Side-chain changes in a nanobody against a Poribacteria HMA domain

A threonine on one of the target's helices sits where the nanobody's first two binding loops, CDR1 and CDR2, meet in the starting model. The target is an HMA domain-containing protein from a Poribacteria bacterium, and the binder is a 124-residue nanobody (VHH). All structures and effects on binding described here are computed, not measured.

Target sequence: MAMLKKAKIKIDGMTCQHCVKTVTDVMMGIDGVSQVKVNLKKGEARLKFERDLLDLELLETAIVTAGFEFVSLK

Starting nanobody: QVQLQESGGGLVQTGGSLRLSCKASGRTDGDYIDAWSRQAPGKQREFVASISQSDGKTYYSGSVKGRFTVSRDNAKETVYLQMNDLKPEDSAVYYCAAVVYRYRGGRLRLTGYWGRGTQVTVSS

This is the structural model for those sequences.
Amino acid sequence: MAMLKKAKIKIDGMTCQHCVKTVTDVMMGIDGVSQVKVNLKKGEARLKFERDLLDLELLETAIVTAGFEFVSLK
Amino acid sequence: QVQLQESGGGLVQTGGSLRLSCKASGRTDGDYIDAWSRQAPGKQREFVASISQSDGKTYYSGSVKGRFTVSRDNAKETVYLQMNDLKPEDSAVYYCAAVVYRYRGGRLRLTGYWGRGTQVTVSS
């Protein structure tokens, strides 16, 4: 099937579990994203995604417009 | 299907200004966010600015904050990007985007639409 990739996104501005839910819901709502795990203390989200489906610009736009800072992607 | 057309790009000197326009058609139901991104040769496309249709809130990348202003004219279905104090590093193809948020079965779904781009070149 499609090749799954993993990435880690540093996100500033997450301060509580409501922020975690918001980030998770937004990322899971994007085509190609199959799993999201958020570490609130580190300010990181880890995702599994299908390379050919994921639109990284949509991802960044959605996070920033939700009110958080998209710092880096690894 | 949403269709987006950018205009207003061109050649400008360092310190100059340009205003980009993005005309949209074919919008359906949903909450929309209008956004601008850009891509310089050999670089990844990056977020520039966005404006939420529902409440008018705006967001900017750190590299353009204070110099660029995003706005929308709902009657004309047009989004603008006012670019002031332009620098050579702002040279890129600028793309407008519309992101629609919809709920389906209690789950959030996001769909993005992108324009074809307009070239901005800032000379030193």

Numbering runs sequentially along each chain and follows no antibody scheme. The threonine is the target's T65, on a helix that also presents E57, L58, T61 and V64. Nanobody framework residues lie along this helix, while CDR3 reaches across to the target's D25, V26, G29 and I30. Each variant makes a swap in the nanobody and is compared with the working design, the best so far.

1. G112Y puts a large aromatic ring on a CDR3 glycine that only grazes the target's L58. The variant is far less likely to bind, by the model, and has no reliable placement on the target. There may be no room for the ring, or the loop may need glycine's backbone flexibility.

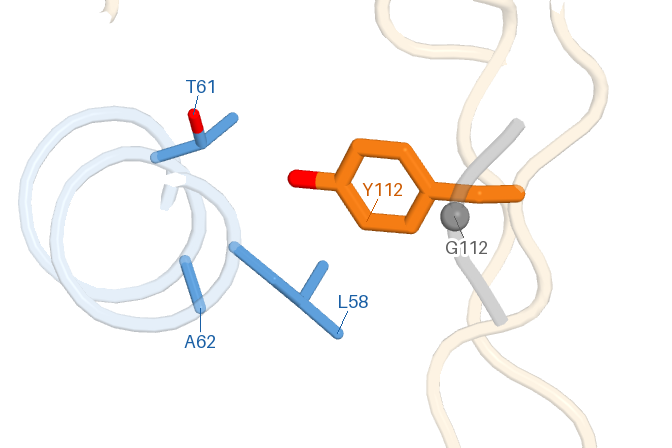
G112Y beside target L58, T61 and A62, with the old side chain in gray, the new one in orange and target residues in blue. Each close-up shows one of several predicted models, with close polar atoms joined by dashes; the text follows the consensus of the predictions, so the two can differ.

2. L110V shortens a CDR3 leucine that rests against the target's V26, G29 and I30 and makes a backbone-to-backbone hydrogen bond with G29. The variant ranks about level and is not adopted. Valine keeps these contacts. Elsewhere, binder V99 reaches target T61, and binder Y101 meets V26 and hydrogen-bonds to the A62 backbone, while binder S50 and Y59 lose their hydrogen bonds to T65. The gains and losses may cancel.

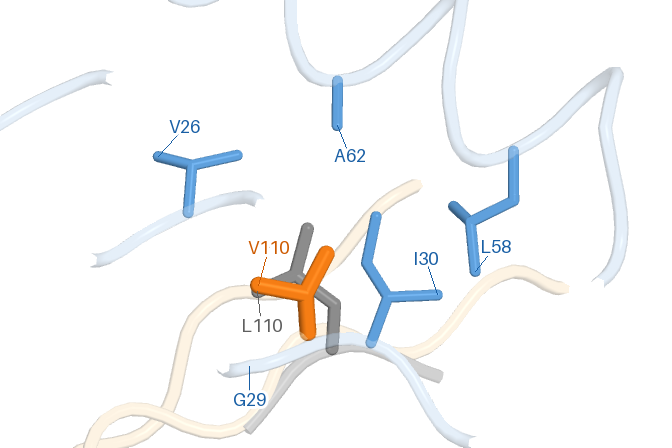
L110V with target V26, G29 and I30.

3. L110H offers the same target patch of V26, G29 and I30 a polar ring in place of leucine. This is predicted to diminish binding sharply, and no dependable complex emerges. Histidine probably fits poorly on a nonpolar surface that accepts both leucine and valine.

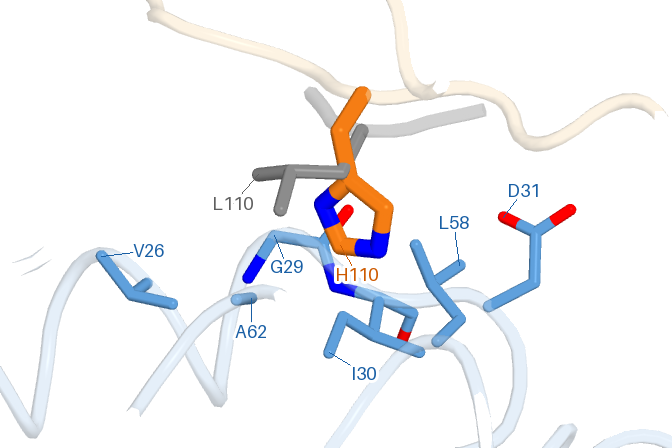
L110H laid onto the earlier design's pose, near target V26, G29, I30 and D31.

4. A35Q lengthens a CDR1 alanine in slight contact with the target's T61. The swap is computed to be strongly unfavorable, leaving the binding arrangement uncertain. A light contact need not mean spare room, and glutamine may crowd the helix.

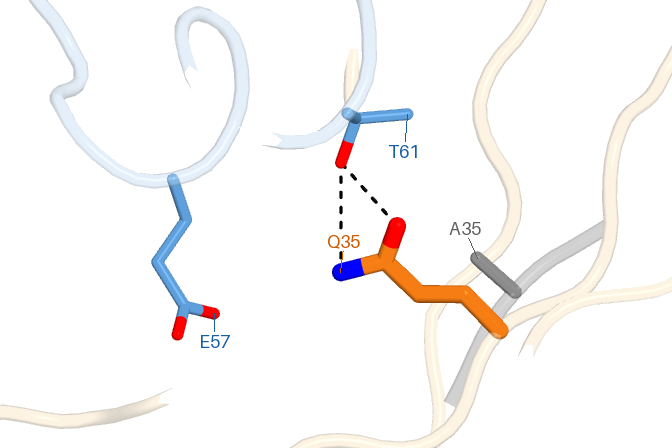
A35Q with target E57 and T61.

5. L108F exchanges a CDR3 leucine, which lies against the target's D25 and V26, for an aromatic residue. The variant ranks far lower, with no convincing docked structure. Both side chains are hydrophobic, so the likely difficulty is the broader, more rigid shape of phenylalanine.

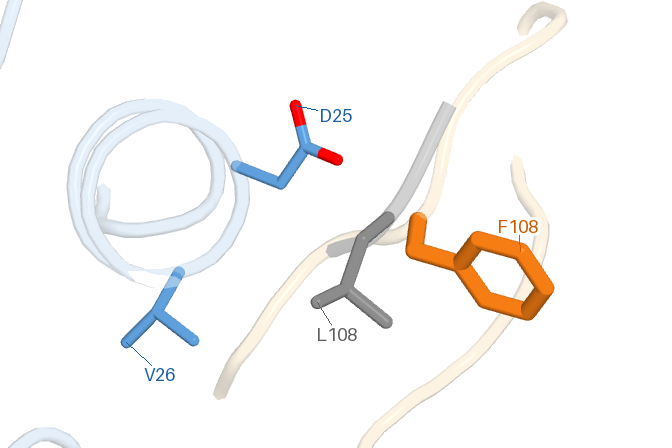
L108F with target D25 and V26.

6. V99Y enlarges the CDR3 valine that sits against the target's L58. It is expected to hurt binding badly, and the model cannot place the nanobody with confidence. Valine and leucine make a compact nonpolar pair, which a tyrosine ring plausibly forces apart.

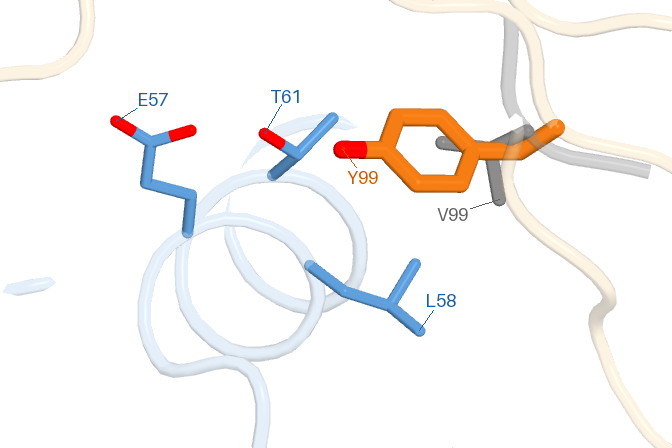
V99Y laid onto the earlier design's pose, near target E57, L58 and T61.

7. S52V replaces a CDR2 serine at the fringe of the target's T65 with a small, branched hydrophobic residue. The swap is predicted to boost binding, and the variant becomes the working design. Valine also just brushes T65, so the contacts do not explain the gain. It may steady the loop or better suit the threonine's methyl group.

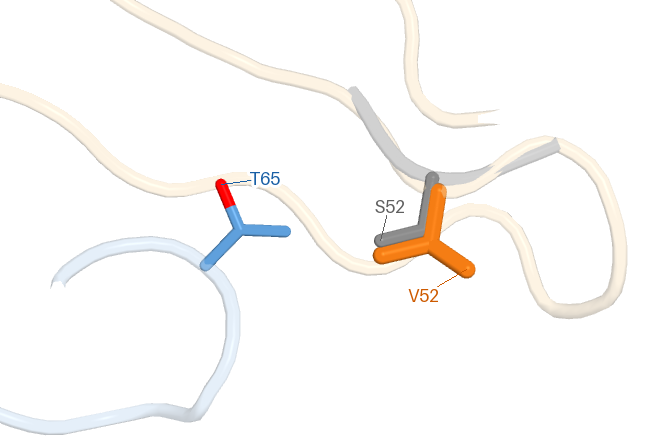
S52V with target T65.

8. L110V returns, now alongside V52, again shortening the leucine that covers the target's V26, G29 and I30. This time the variant ranks lower. Valine retains those contacts and the G29 backbone bond, and binder L108 regains a contact with target D25. The contacts offer no clear cause, but a swap that is neutral in one background can evidently be costly in another.

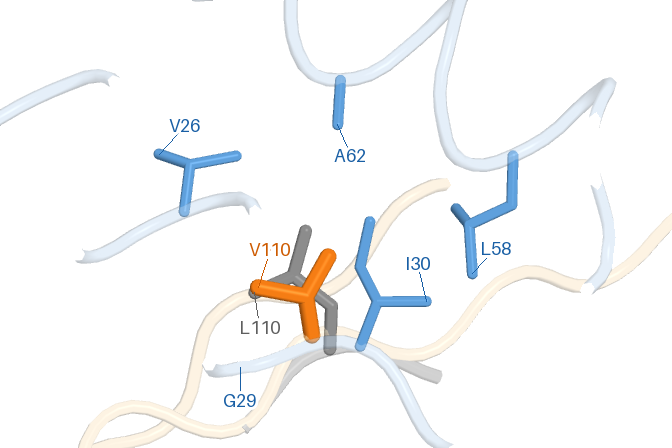
L110V in the V52 background, with target V26, G29 and I30.

9. R104I removes a positive charge from a CDR3 position with no lasting target contact. Predicted binding is essentially unchanged, and the working design stands. Isoleucine also stays clear of the target, and binder L108 again picks up target D25 without evident benefit.

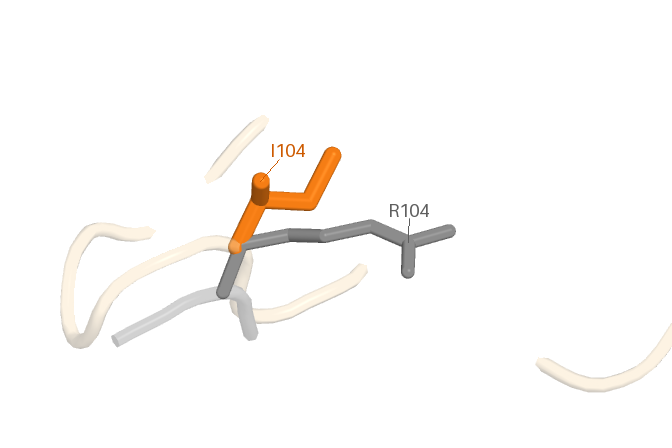
R104I, with no target residue close enough to be drawn.

10. D34T replaces a CDR1 aspartate that makes no consistent contact with the target. The swap is computed to be unfavorable. Threonine makes no such contact either, so the interface gives no explanation. The aspartate may help to shape the nanobody's own loops.

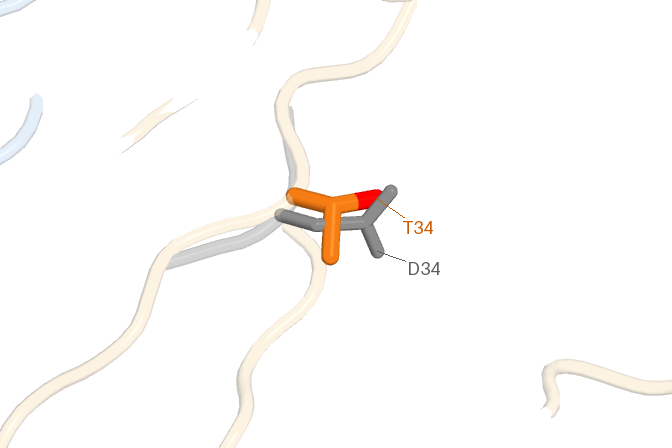
D34T, with no target residue near enough to show.

11. L110E brings a negative charge to the leucine position facing the target's V26, G29 and I30. By the model, the variant is much less likely to bind, and it finds no reliable pose. Burying a carboxylate against nonpolar groups is costly, and the nearby target D31 may add repulsion. As with histidine, polarity seems ill suited here.

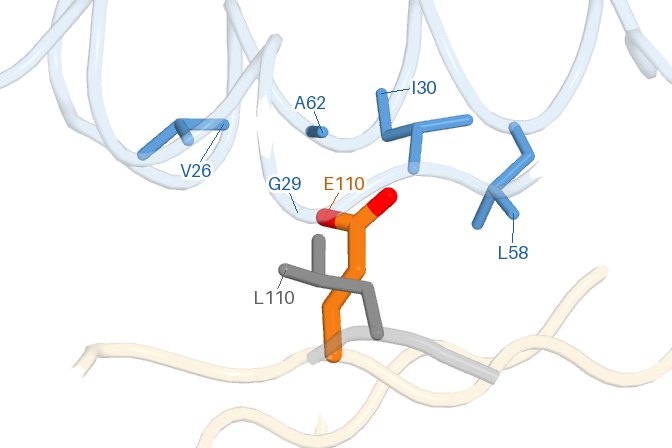
L110E with target V26, G29 and I30.

12. S50Q extends the CDR2 serine that hydrogen-bonds to the target's T65. The variant ranks far lower and yields no trustworthy complex. Glutamine can form hydrogen bonds too, but it is probably too long for a gap that serine already spans.

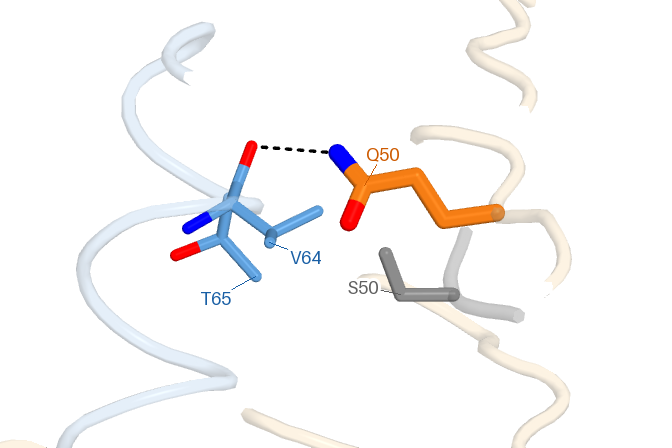
S50Q with target V64 and T65.

13. S50K substitutes a long, positively charged side chain for the same serine partner of target T65. This is predicted to diminish binding greatly, with the pose left unresolved. Lysine would plausibly share glutamine's problem of length while also pressing a charge against an uncharged part of the helix.

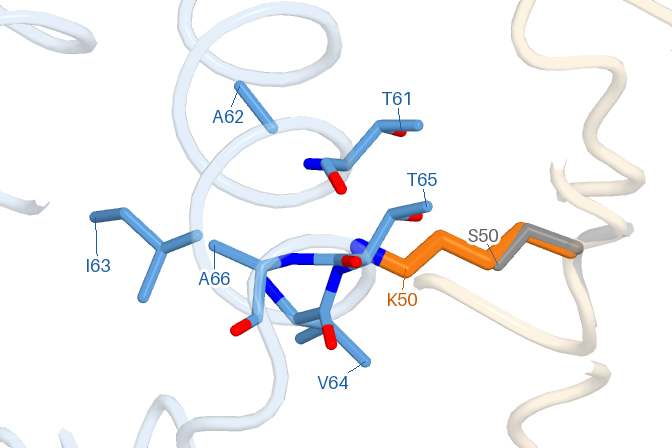
S50K laid onto the earlier design's pose, near target T61, V64 and T65.

14. V52Y places an aromatic ring where the adopted valine skims the target's T65. The swap is computed to be highly unfavorable, and no well-defined complex results. With valine preferred to both serine and tyrosine, this position appears to welcome nonpolar character only in a small side chain.

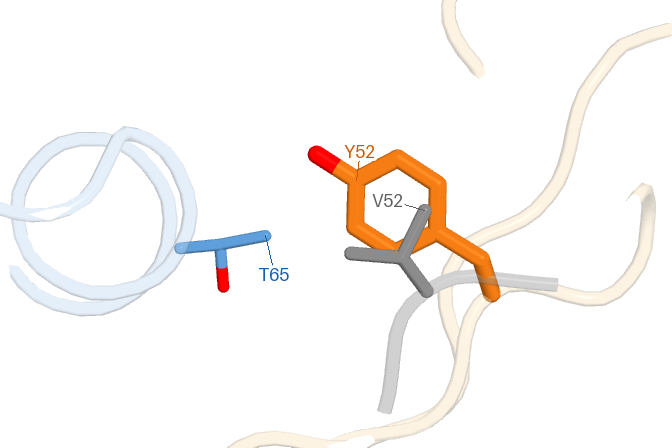
V52Y with target T65.

15. Y59F removes the hydroxyl from a CDR2 tyrosine lying across the target's V64, T65 and G67. The variant ranks about the same and is not carried forward. Phenylalanine preserves these contacts, suggesting that the ring does the work. The tyrosine's initial hydrogen bond to the T65 backbone is already absent from the working design.

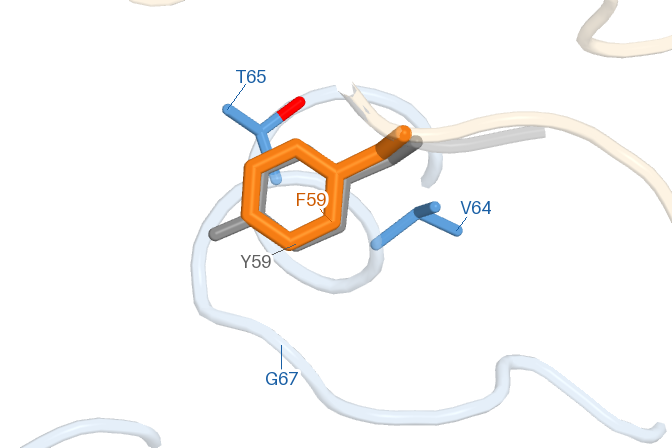
Y59F with target V64, T65 and G67.

16. I33A trims a CDR1 isoleucine that presses against the target's T65. It is expected to help binding, and it joins S52V in the working design. Alanine makes only glancing contact with T65, but binder S50 now nestles against that threonine as well as hydrogen-bonding to it. Removing bulk may let the helix settle closer to CDR2.

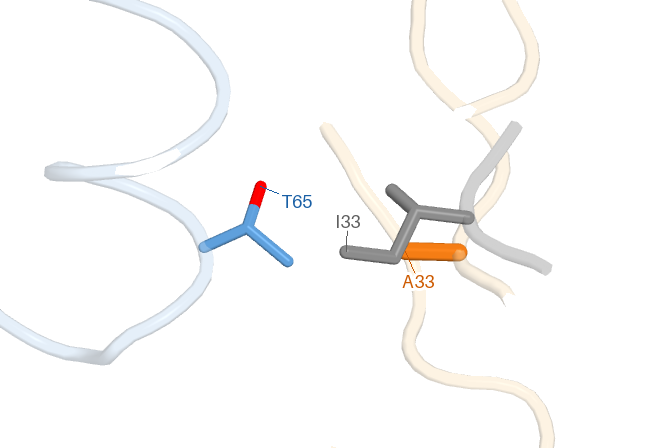
I33A with target T65.

17. K57R exchanges one positive residue for another at a CDR2 position with no persistent target contact. The swap is computed to be roughly neutral and is not kept. Arginine likewise stays off the target, consistent with a conservative change outside the interface.

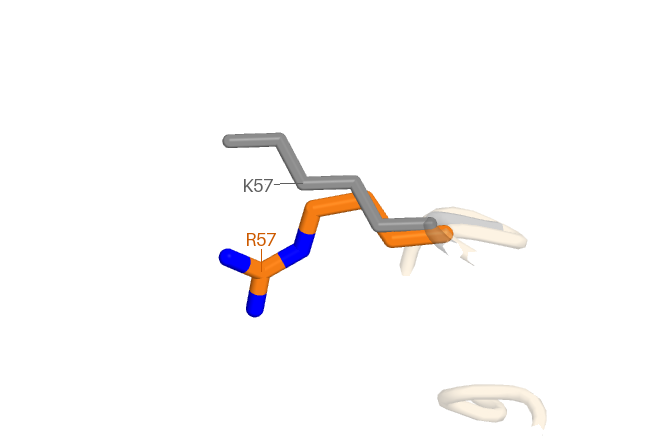
K57R, with no target residue within drawing range.

18. S50H puts a ring in place of the serine that now both touches and hydrogen-bonds to the target's T65. The variant is far less likely to bind, by the model, and lacks a credible pose. Glutamine, lysine and histidine differ in chemistry but all exceed serine in size, which points to limited space.

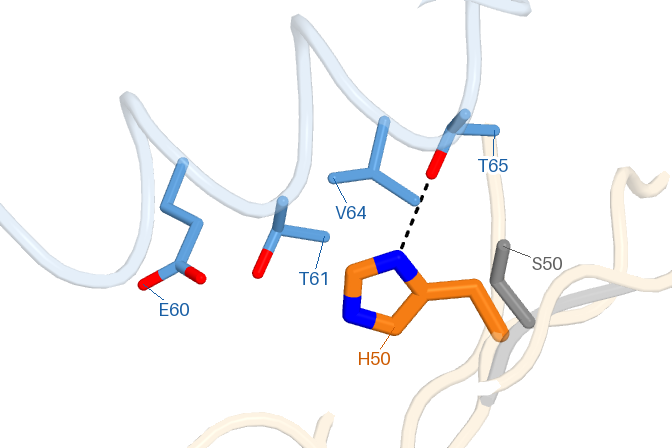
S50H with target E60, T61, V64 and T65.

The best design overall is variant 16, which carries I33A and S52V. It ranks far higher than the starting nanobody, although its predicted interface is only moderately confident.

Final nanobody: QVQLQESGGGLVQTGGSLRLSCKASGRTDGDYADAWSRQAPGKQREFVASIVQSDGKTYYSGSVKGRFTVSRDNAKETVYLQMNDLKPEDSAVYYCAAVVYRYRGGRLRLTGYWGRGTQVTVSS

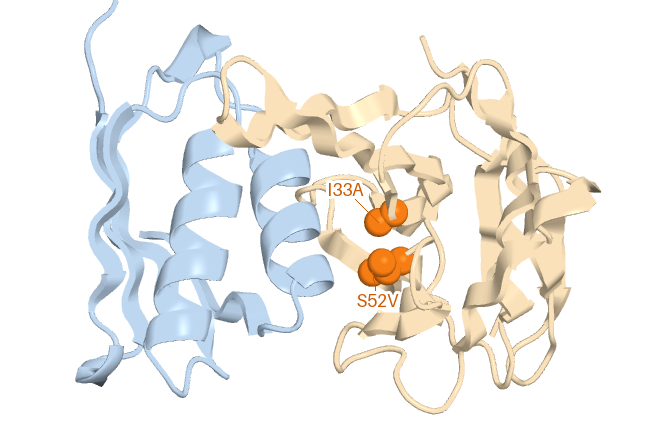
The final complex, with the target in pale blue, the nanobody in pale orange and the side chains that differ from the start as orange spheres.

The predictions favor a close fit around the target's T65, made with small side chains: a hydrogen-bonding serine at binder position 50, alanine at 33 and valine at 52. An aromatic ring at 59, either tyrosine or phenylalanine, covers target V64, T65 and G67. In CDR3, they favor aliphatic residues, with V99 against target L58, L108 against V26, and L110 on the V26, G29 and I30 patch, where its backbone bonds to G29.

Other modelled contacts complete the interface, although no swap tests them. Binder F47 lies against target E60, T61 and V64, and binder W114 hydrogen-bonds to D55. Binder R45 and R109 form salt bridges with target E57 and D31, respectively.

The changes to avoid, by these predictions, are larger side chains at binder positions 35 and 50, aromatic rings at 52, 99, 108 and 112, polar or charged residues at 110, and threonine in place of D34. This target appears to want compact side chains that let its helices sit close to the nanobody.